Engineer: A tryptophan on a helix, with tyrosines and glutamates for neighbours, marks this site on a bacterial polymerase nucleotidyl transferase domain-containing protein. The binder is a nanobody, numbered sequentially rather than by an antibody scheme.

The target is: MKHLNQQAIDQLVQTIVQEVDPETVILFGYHARGDARPDSDVDVMVIEQEPFSAQRSRRAEFSRLSAALREFPSALDILLYSCEEFDYWKDSPNHVVGRAQREGKVLHVRH

The starting binder is: QVQLVESGGGLVQAGGSLRLSCAASGYTDSIDVYGWFRQAPGKEREGVAAMMTYNGMTLYADSVKGRFTISRDKGKNTVYLQMDSLKPEDTATYYCAADSSPGYWDDPEHWGQGTQVTVSS

The two are predicted to dock like this:
């Protein structure tokens, strides 16, 4: 079996949605480009409506989400952005958000 | 490729002030956050201040709130740390750091060489 299958992806998305109810979840990096090796990290961008601030800590949310995803079978690299941050960077040629916009695979969109 | 060069460190008496500068060069268009870290001898490196580039929001360690101010001059591509009311406990090597993602809190991608700040009692 490849190190990343659809059932694993579905479980990943379900957990993220349950924990933070994101606007969008995007797979990016090697797995999205099709040049992943079996041991490549899984790169996921989670885009949330509310901005991060001193009162809404990105680090605390990352920790909570990482704990909820501890059982995921591959190494995860999770990037958290607000919609405001994503919109700012989405057309940047070299920012990771811009690359995710162009090359990423959308795993989830809030209805 | 991003290069960060700190300057402005030195020896100062307690209660004094210093202003650190960090000149950023290279591929800086996609830098998400600039920040300052410090490391005292025998201690772990700790974050001091950070600034998000998209909206200028700043975050500070509790130990420096009200005394330190991070700022940025886009035109000079330079980040500053104004340090007021300095205490001997602020003695450390200060590092400028930058990251192309907000995950810099744990391990920023780019680091300067560091500049020494020594605060005498």

How do they meet?

Analyst: Every structure and binding outcome here is computed, with nothing measured. In the binder's CDR1 loop, Asp32 hydrogen bonds to target Tyr81 and His95 and rests against that tryptophan, Trp89. In CDR2, Tyr54 lies along target Glu84, Glu85 and Tyr88, hydrogen bonding to Glu84. In CDR3, Pro102 meets target Arg58 and Tyr81.

Engineer: What does binder Asp29 to Tyr do in CDR1?

Analyst: It is predicted to weaken binding greatly. Asp29 only grazes target Trp89, yet the variant has no reliable placement. The ring may be too bulky, but that slim contact doesn't explain the loss.

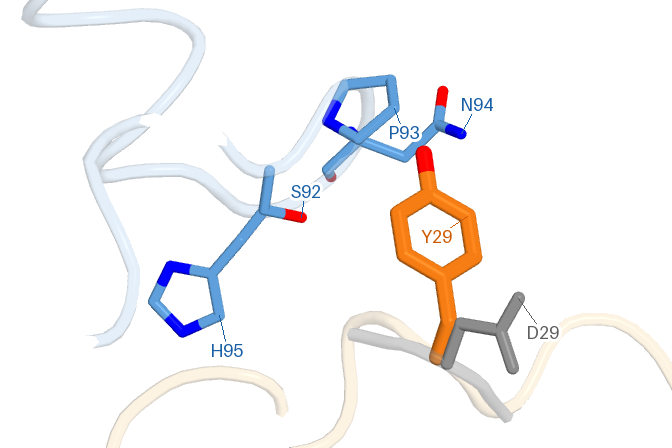
Binder Asp29 to Tyr near target Ser92, Asn94 and His95, with the old side chain gray, the new one orange and target residues blue. The close-ups each come from a single predicted structure, whose polar contacts are dashed; the text follows the consensus of the predictions, so the two can differ.

Engineer: And Asp32 to Glu with Tyr54 to Gly?

Analyst: The pair is computed to be strongly unfavorable, leaving the pose uncertain. Glutamate may overreach the hydrogen bonds to target Tyr81 and His95, while glycine removes the ring lying on the helix. Their effects can't be separated.

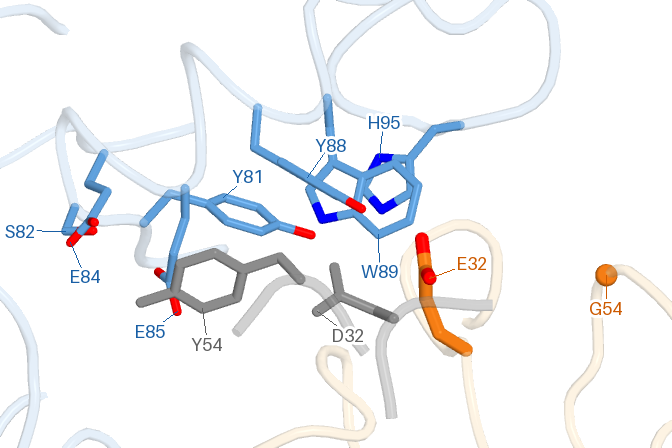
Binder Asp32 to Glu and Tyr54 to Gly, with target Tyr81, Glu84, Tyr88 and His95.

Engineer: What about Asp32 to Leu with Thr53 to Asn in CDR2?

Analyst: Predicted binding is far weaker, with no dependable complex. Leucine cannot make Asp32's side-chain hydrogen bonds, and asparagine puts an amide where Thr53 brushes target Tyr88 and Trp89. Either could be responsible.

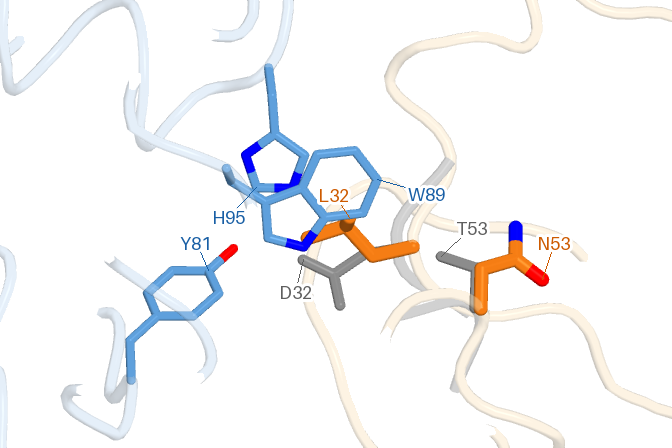
Binder Asp32 to Leu and Thr53 to Asn, with target Tyr81, Trp89 and His95.

Engineer: How does Trp105 to Gly fare in CDR3?

Analyst: It is predicted to strengthen binding, and this variant becomes the current lead. Trp105 has no consistent target partner, and glycine only skims target Arg59. Shedding the bulk may help the loop settle, though the contacts say little.

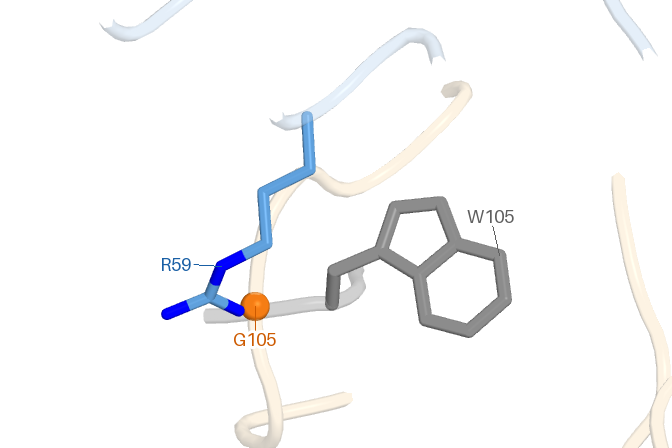
Binder Trp105 to Gly beside target Arg59.

Engineer: On that lead, what about Thr53 to Asp with Tyr54 to Phe?

Analyst: Together they are computed to be highly unfavorable, and the binder's position becomes unclear. Aspartate brings charge close to target Tyr88 and Trp89 on an already acidic helix. Phenylalanine keeps Tyr54's ring but drops its hydroxyl. Neither effect is isolated.

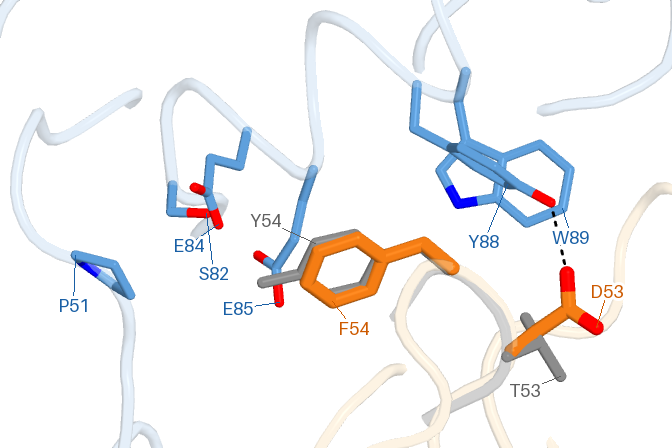
Binder Thr53 to Asp and Tyr54 to Phe, with target Glu84, Glu85, Tyr88 and Trp89.

Engineer: And Tyr54 to Arg alone?

Analyst: That is predicted to weaken binding sharply. Arginine could in principle pair with target Glu84 or Glu85, but no trustworthy pose emerges. Tyrosine's flat packing against those residues and Tyr88 seems to matter more than opposite charge.

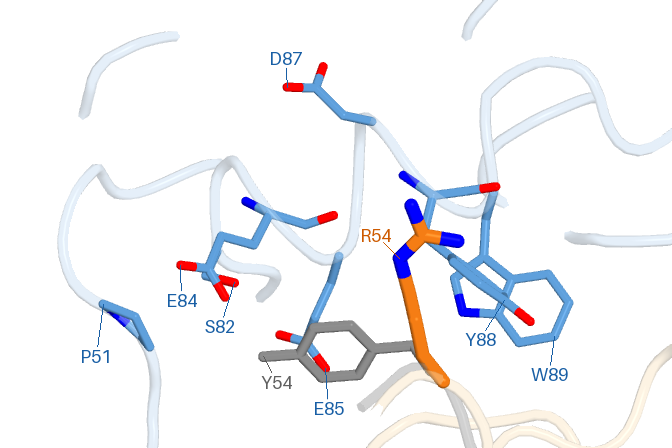
Binder Tyr54 to Arg near target Glu84, Glu85, Asp87 and Tyr88.

Engineer: What happens with Asp29 to Thr?

Analyst: The computed effect is very unfavorable. A light touch on target Trp89 gives way to an unresolved complex. Since small threonine and large tyrosine both suffer, I infer that aspartate's charge or hydrogen-bonding geometry matters beyond size.

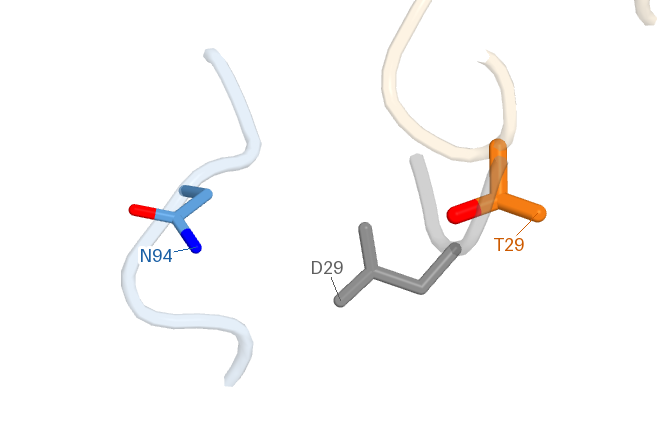
Binder Asp29 to Thr beside target Asn94.

Engineer: Next door, what about Ser30 to Trp?

Analyst: Binding is predicted to weaken greatly, with no convincing placement. In the current lead, Ser30 sits against the target's loop residues Asn94 and His95, where an indole probably lacks room.

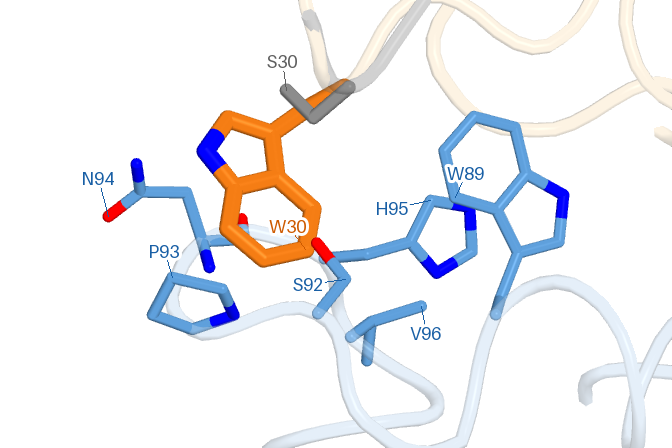
Binder Ser30 to Trp near target Trp89, Asn94 and His95.

Engineer: Suppose Val33 to Ala in CDR1 comes with Thr53 to Val?

Analyst: That round is computed to be favorable, and both substitutions carry forward. Position 33 has no regular target contact before or after. Val53 packs against target Trp89, which threonine only brushes, and a methyl in place of a hydroxyl plausibly suits that ring. Still, Ala33 may share the credit.

The interface shifts too. Binder Tyr27 meets target Asn94, and binder Asp29 hydrogen bonds to target Ser92 through its backbone and side chain. Binder Ser30, Met57 and Leu59 leave target His95, Ser53 and Ala54, respectively.

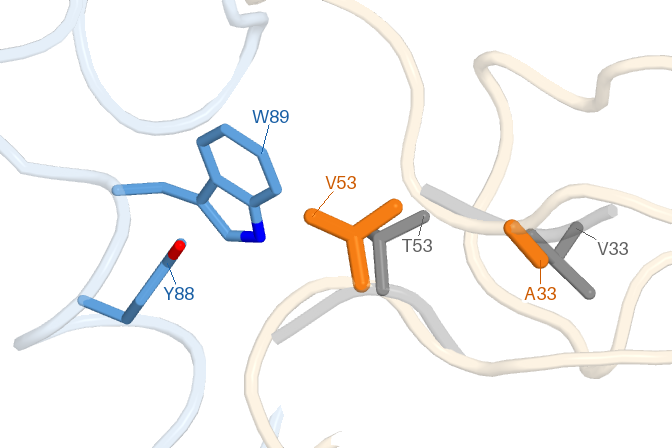
Binder Val33 to Ala and Thr53 to Val, with target Tyr88 and Trp89.

Engineer: What does Tyr104 to Trp do in CDR3?

Analyst: It is predicted to weaken binding, so the lead stands. Tyr104 lies against target Phe52 and Ser53 and hydrogen bonds to their backbone, whereas tryptophan finds no lasting contact, which probably explains the cost. Binder Met57 regains target Ser53, but binder Asp29 loses a hydrogen bond to the backbone of target Asn94.

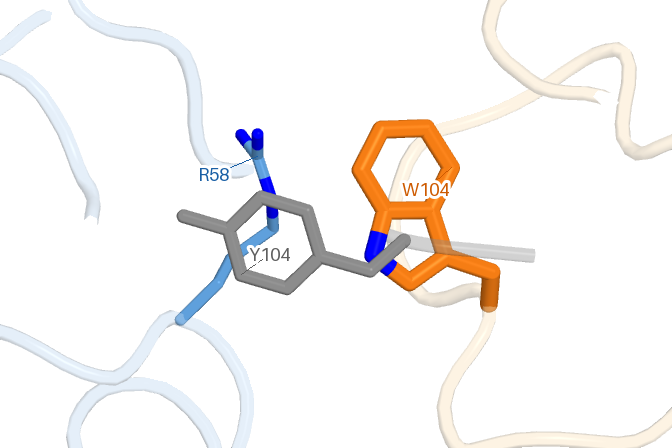
Binder Tyr104 to Trp, with target Arg58.

Engineer: And Asp32 to Ser with Tyr54 to Leu?

Analyst: They are computed to be strongly unfavorable, without a reliable pose. The lead's Asp32 hydrogen bonds to target Tyr81, Trp89 and His95, a network serine is probably too short to span. Leucine also removes the aromatic face against the helix.

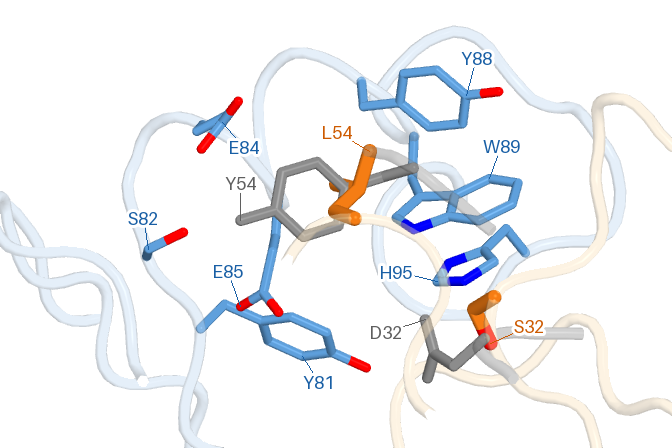
Binder Asp32 to Ser and Tyr54 to Leu, with target Tyr81, Tyr88, Trp89 and His95.

Engineer: How about Tyr54 to Pro with Gly103 to Leu in CDR3?

Analyst: Predicted binding weakens drastically, and the arrangement is uncertain. Proline gives up tyrosine's helix-facing ring and constrains the backbone, while leucine adds bulk where Gly103 just reaches target Arg58. Either could disturb the fit.

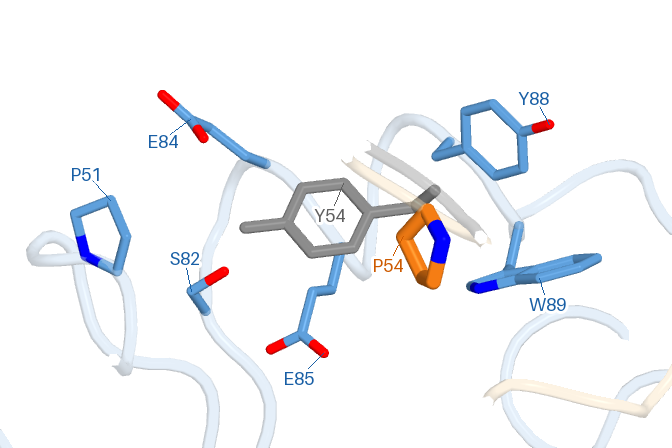
Binder Tyr54 to Pro near target Glu84, Glu85 and Tyr88.

Engineer: What about Asp32 to Gln by itself?

Analyst: It is computed to be highly unfavorable, with no well-defined complex. Glutamine can hydrogen bond, but it is longer and neutral. Target Tyr81, Trp89 and His95 can all donate hydrogen bonds and appear to prefer a short carboxylate.

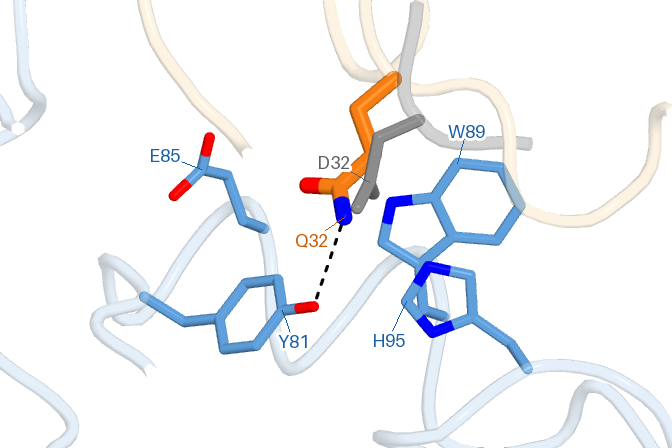
Binder Asp32 to Gln among target Tyr81, Glu85, Trp89 and His95.

Engineer: And Asp32 to Ser alone?

Analyst: This is predicted to weaken binding greatly as well. Serine keeps the hydrogen bond to target His95 but loses Tyr81 and Trp89. Binder Tyr27 and Asp29 also let go of target Asn94 and Ser92. Renewed packing by binder Met57 and Leu59, and a backbone hydrogen bond from binder Ser100 to target Tyr81, apparently cannot compensate.

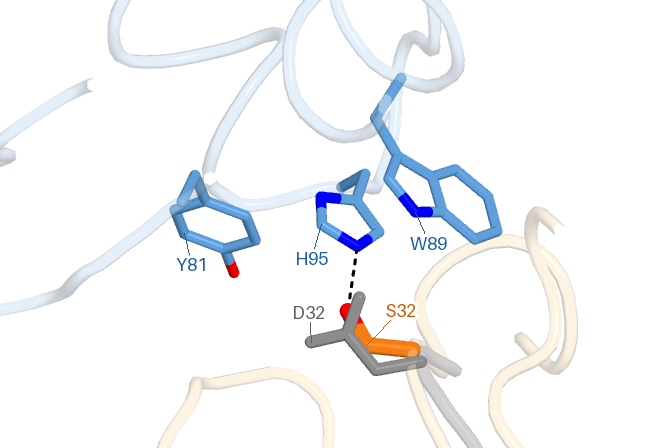
Binder Asp32 to Ser among target Tyr81, Trp89 and His95.

Engineer: What happens when Ser101 to Arg accompanies Tyr104 to Trp in CDR3?

Analyst: The pair is predicted to strengthen binding and enters the current lead. Ser101 only grazes target Tyr81, whereas Arg101 forms a salt bridge with Asp77 on a target strand. Trp104 again forfeits the contacts with target Phe52 and Ser53. Since that substitution alone is unfavorable on the same lead, the gain points to arginine. Binder Tyr54 also recovers its hydrogen bond to target Glu84, while binder Asp32 loses its bond to Trp89.

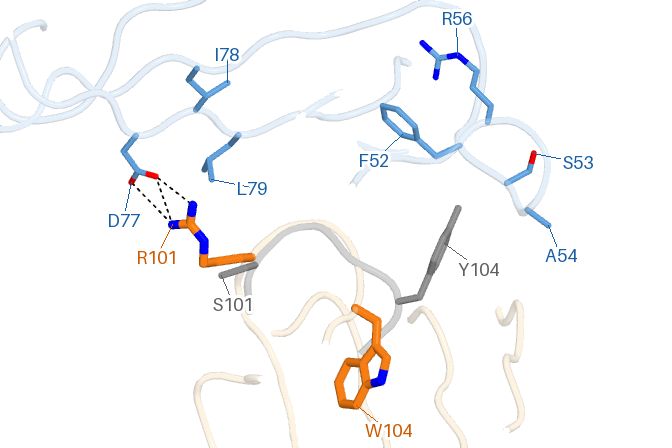
Binder Ser101 to Arg and Tyr104 to Trp, with target Phe52, Ser53, Asp77 and Leu79.

Engineer: And Ser100 to Tyr with Arg101 to Ile?

Analyst: That round is computed to be very unfavorable. Isoleucine leans on target Arg58 but cannot keep the salt bridge, and Tyr100 loses serine's faint contacts with target Tyr81 and Val96. Binder Ser30 and Asp32 regain contacts with target His95 and Trp89, but binder Tyr27 and Asp29 lose target Asn94 and Ser92. The missing charge pair is a plausible cause, though not an isolated one.

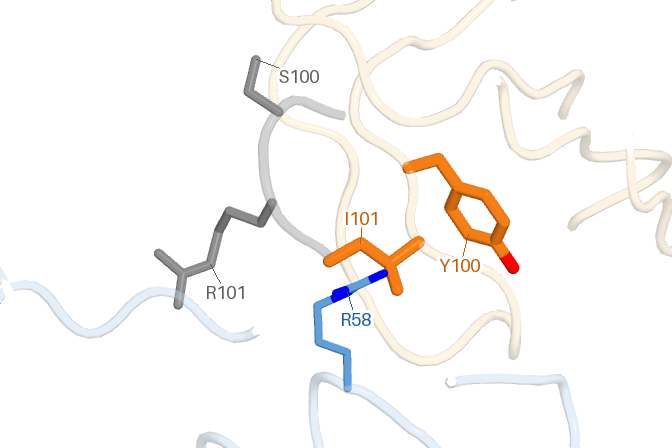
Binder Ser100 to Tyr and Arg101 to Ile, with target Arg58.

Engineer: Which design comes out best overall?

Analyst: The one carrying Val33 to Ala, Thr53 to Val, Ser101 to Arg, Tyr104 to Trp and Trp105 to Gly. It is predicted to bind far better than the start, with a confidently modelled interface.

Its sequence is: QVQLVESGGGLVQAGGSLRLSCAASGYTDSIDAYGWFRQAPGKEREGVAAMMVYNGMTLYADSVKGRFTISRDKGKNTVYLQMDSLKPEDTATYYCAADSRPGWGDDPEHWGQGTQVTVSS

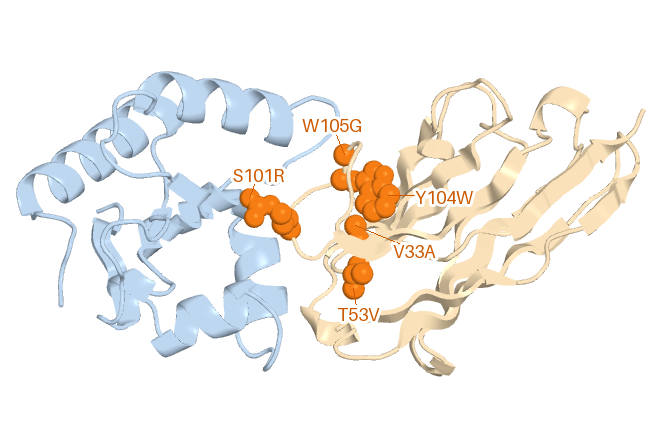
The whole final complex, with the target pale blue, the binder pale orange and side chains that differ from the start as orange spheres.

Engineer: So what does this target want from a binder?

Analyst: The predictions favor aspartate at binder position 32, hydrogen bonding to target Tyr81 and His95, and at 29, engaging target Ser92 and Asn94. Binder Tyr27 and a small Ser30 also rest on Asn94. Along the target helix, they favor tyrosine at binder position 54 and a compact nonpolar valine at 53, seen only together with Ala33. In CDR3, they favor arginine at 101 for target Asp77, and glycine over tryptophan at 105. Binder Pro102, never varied, covers target Arg58 and the strand from Leu79 to Tyr81.

They disfavor replacing either aspartate or Tyr54, and putting bulk at position 30. Trp104 appears to be a passenger, since tyrosine is preferred there when that substitution is made alone.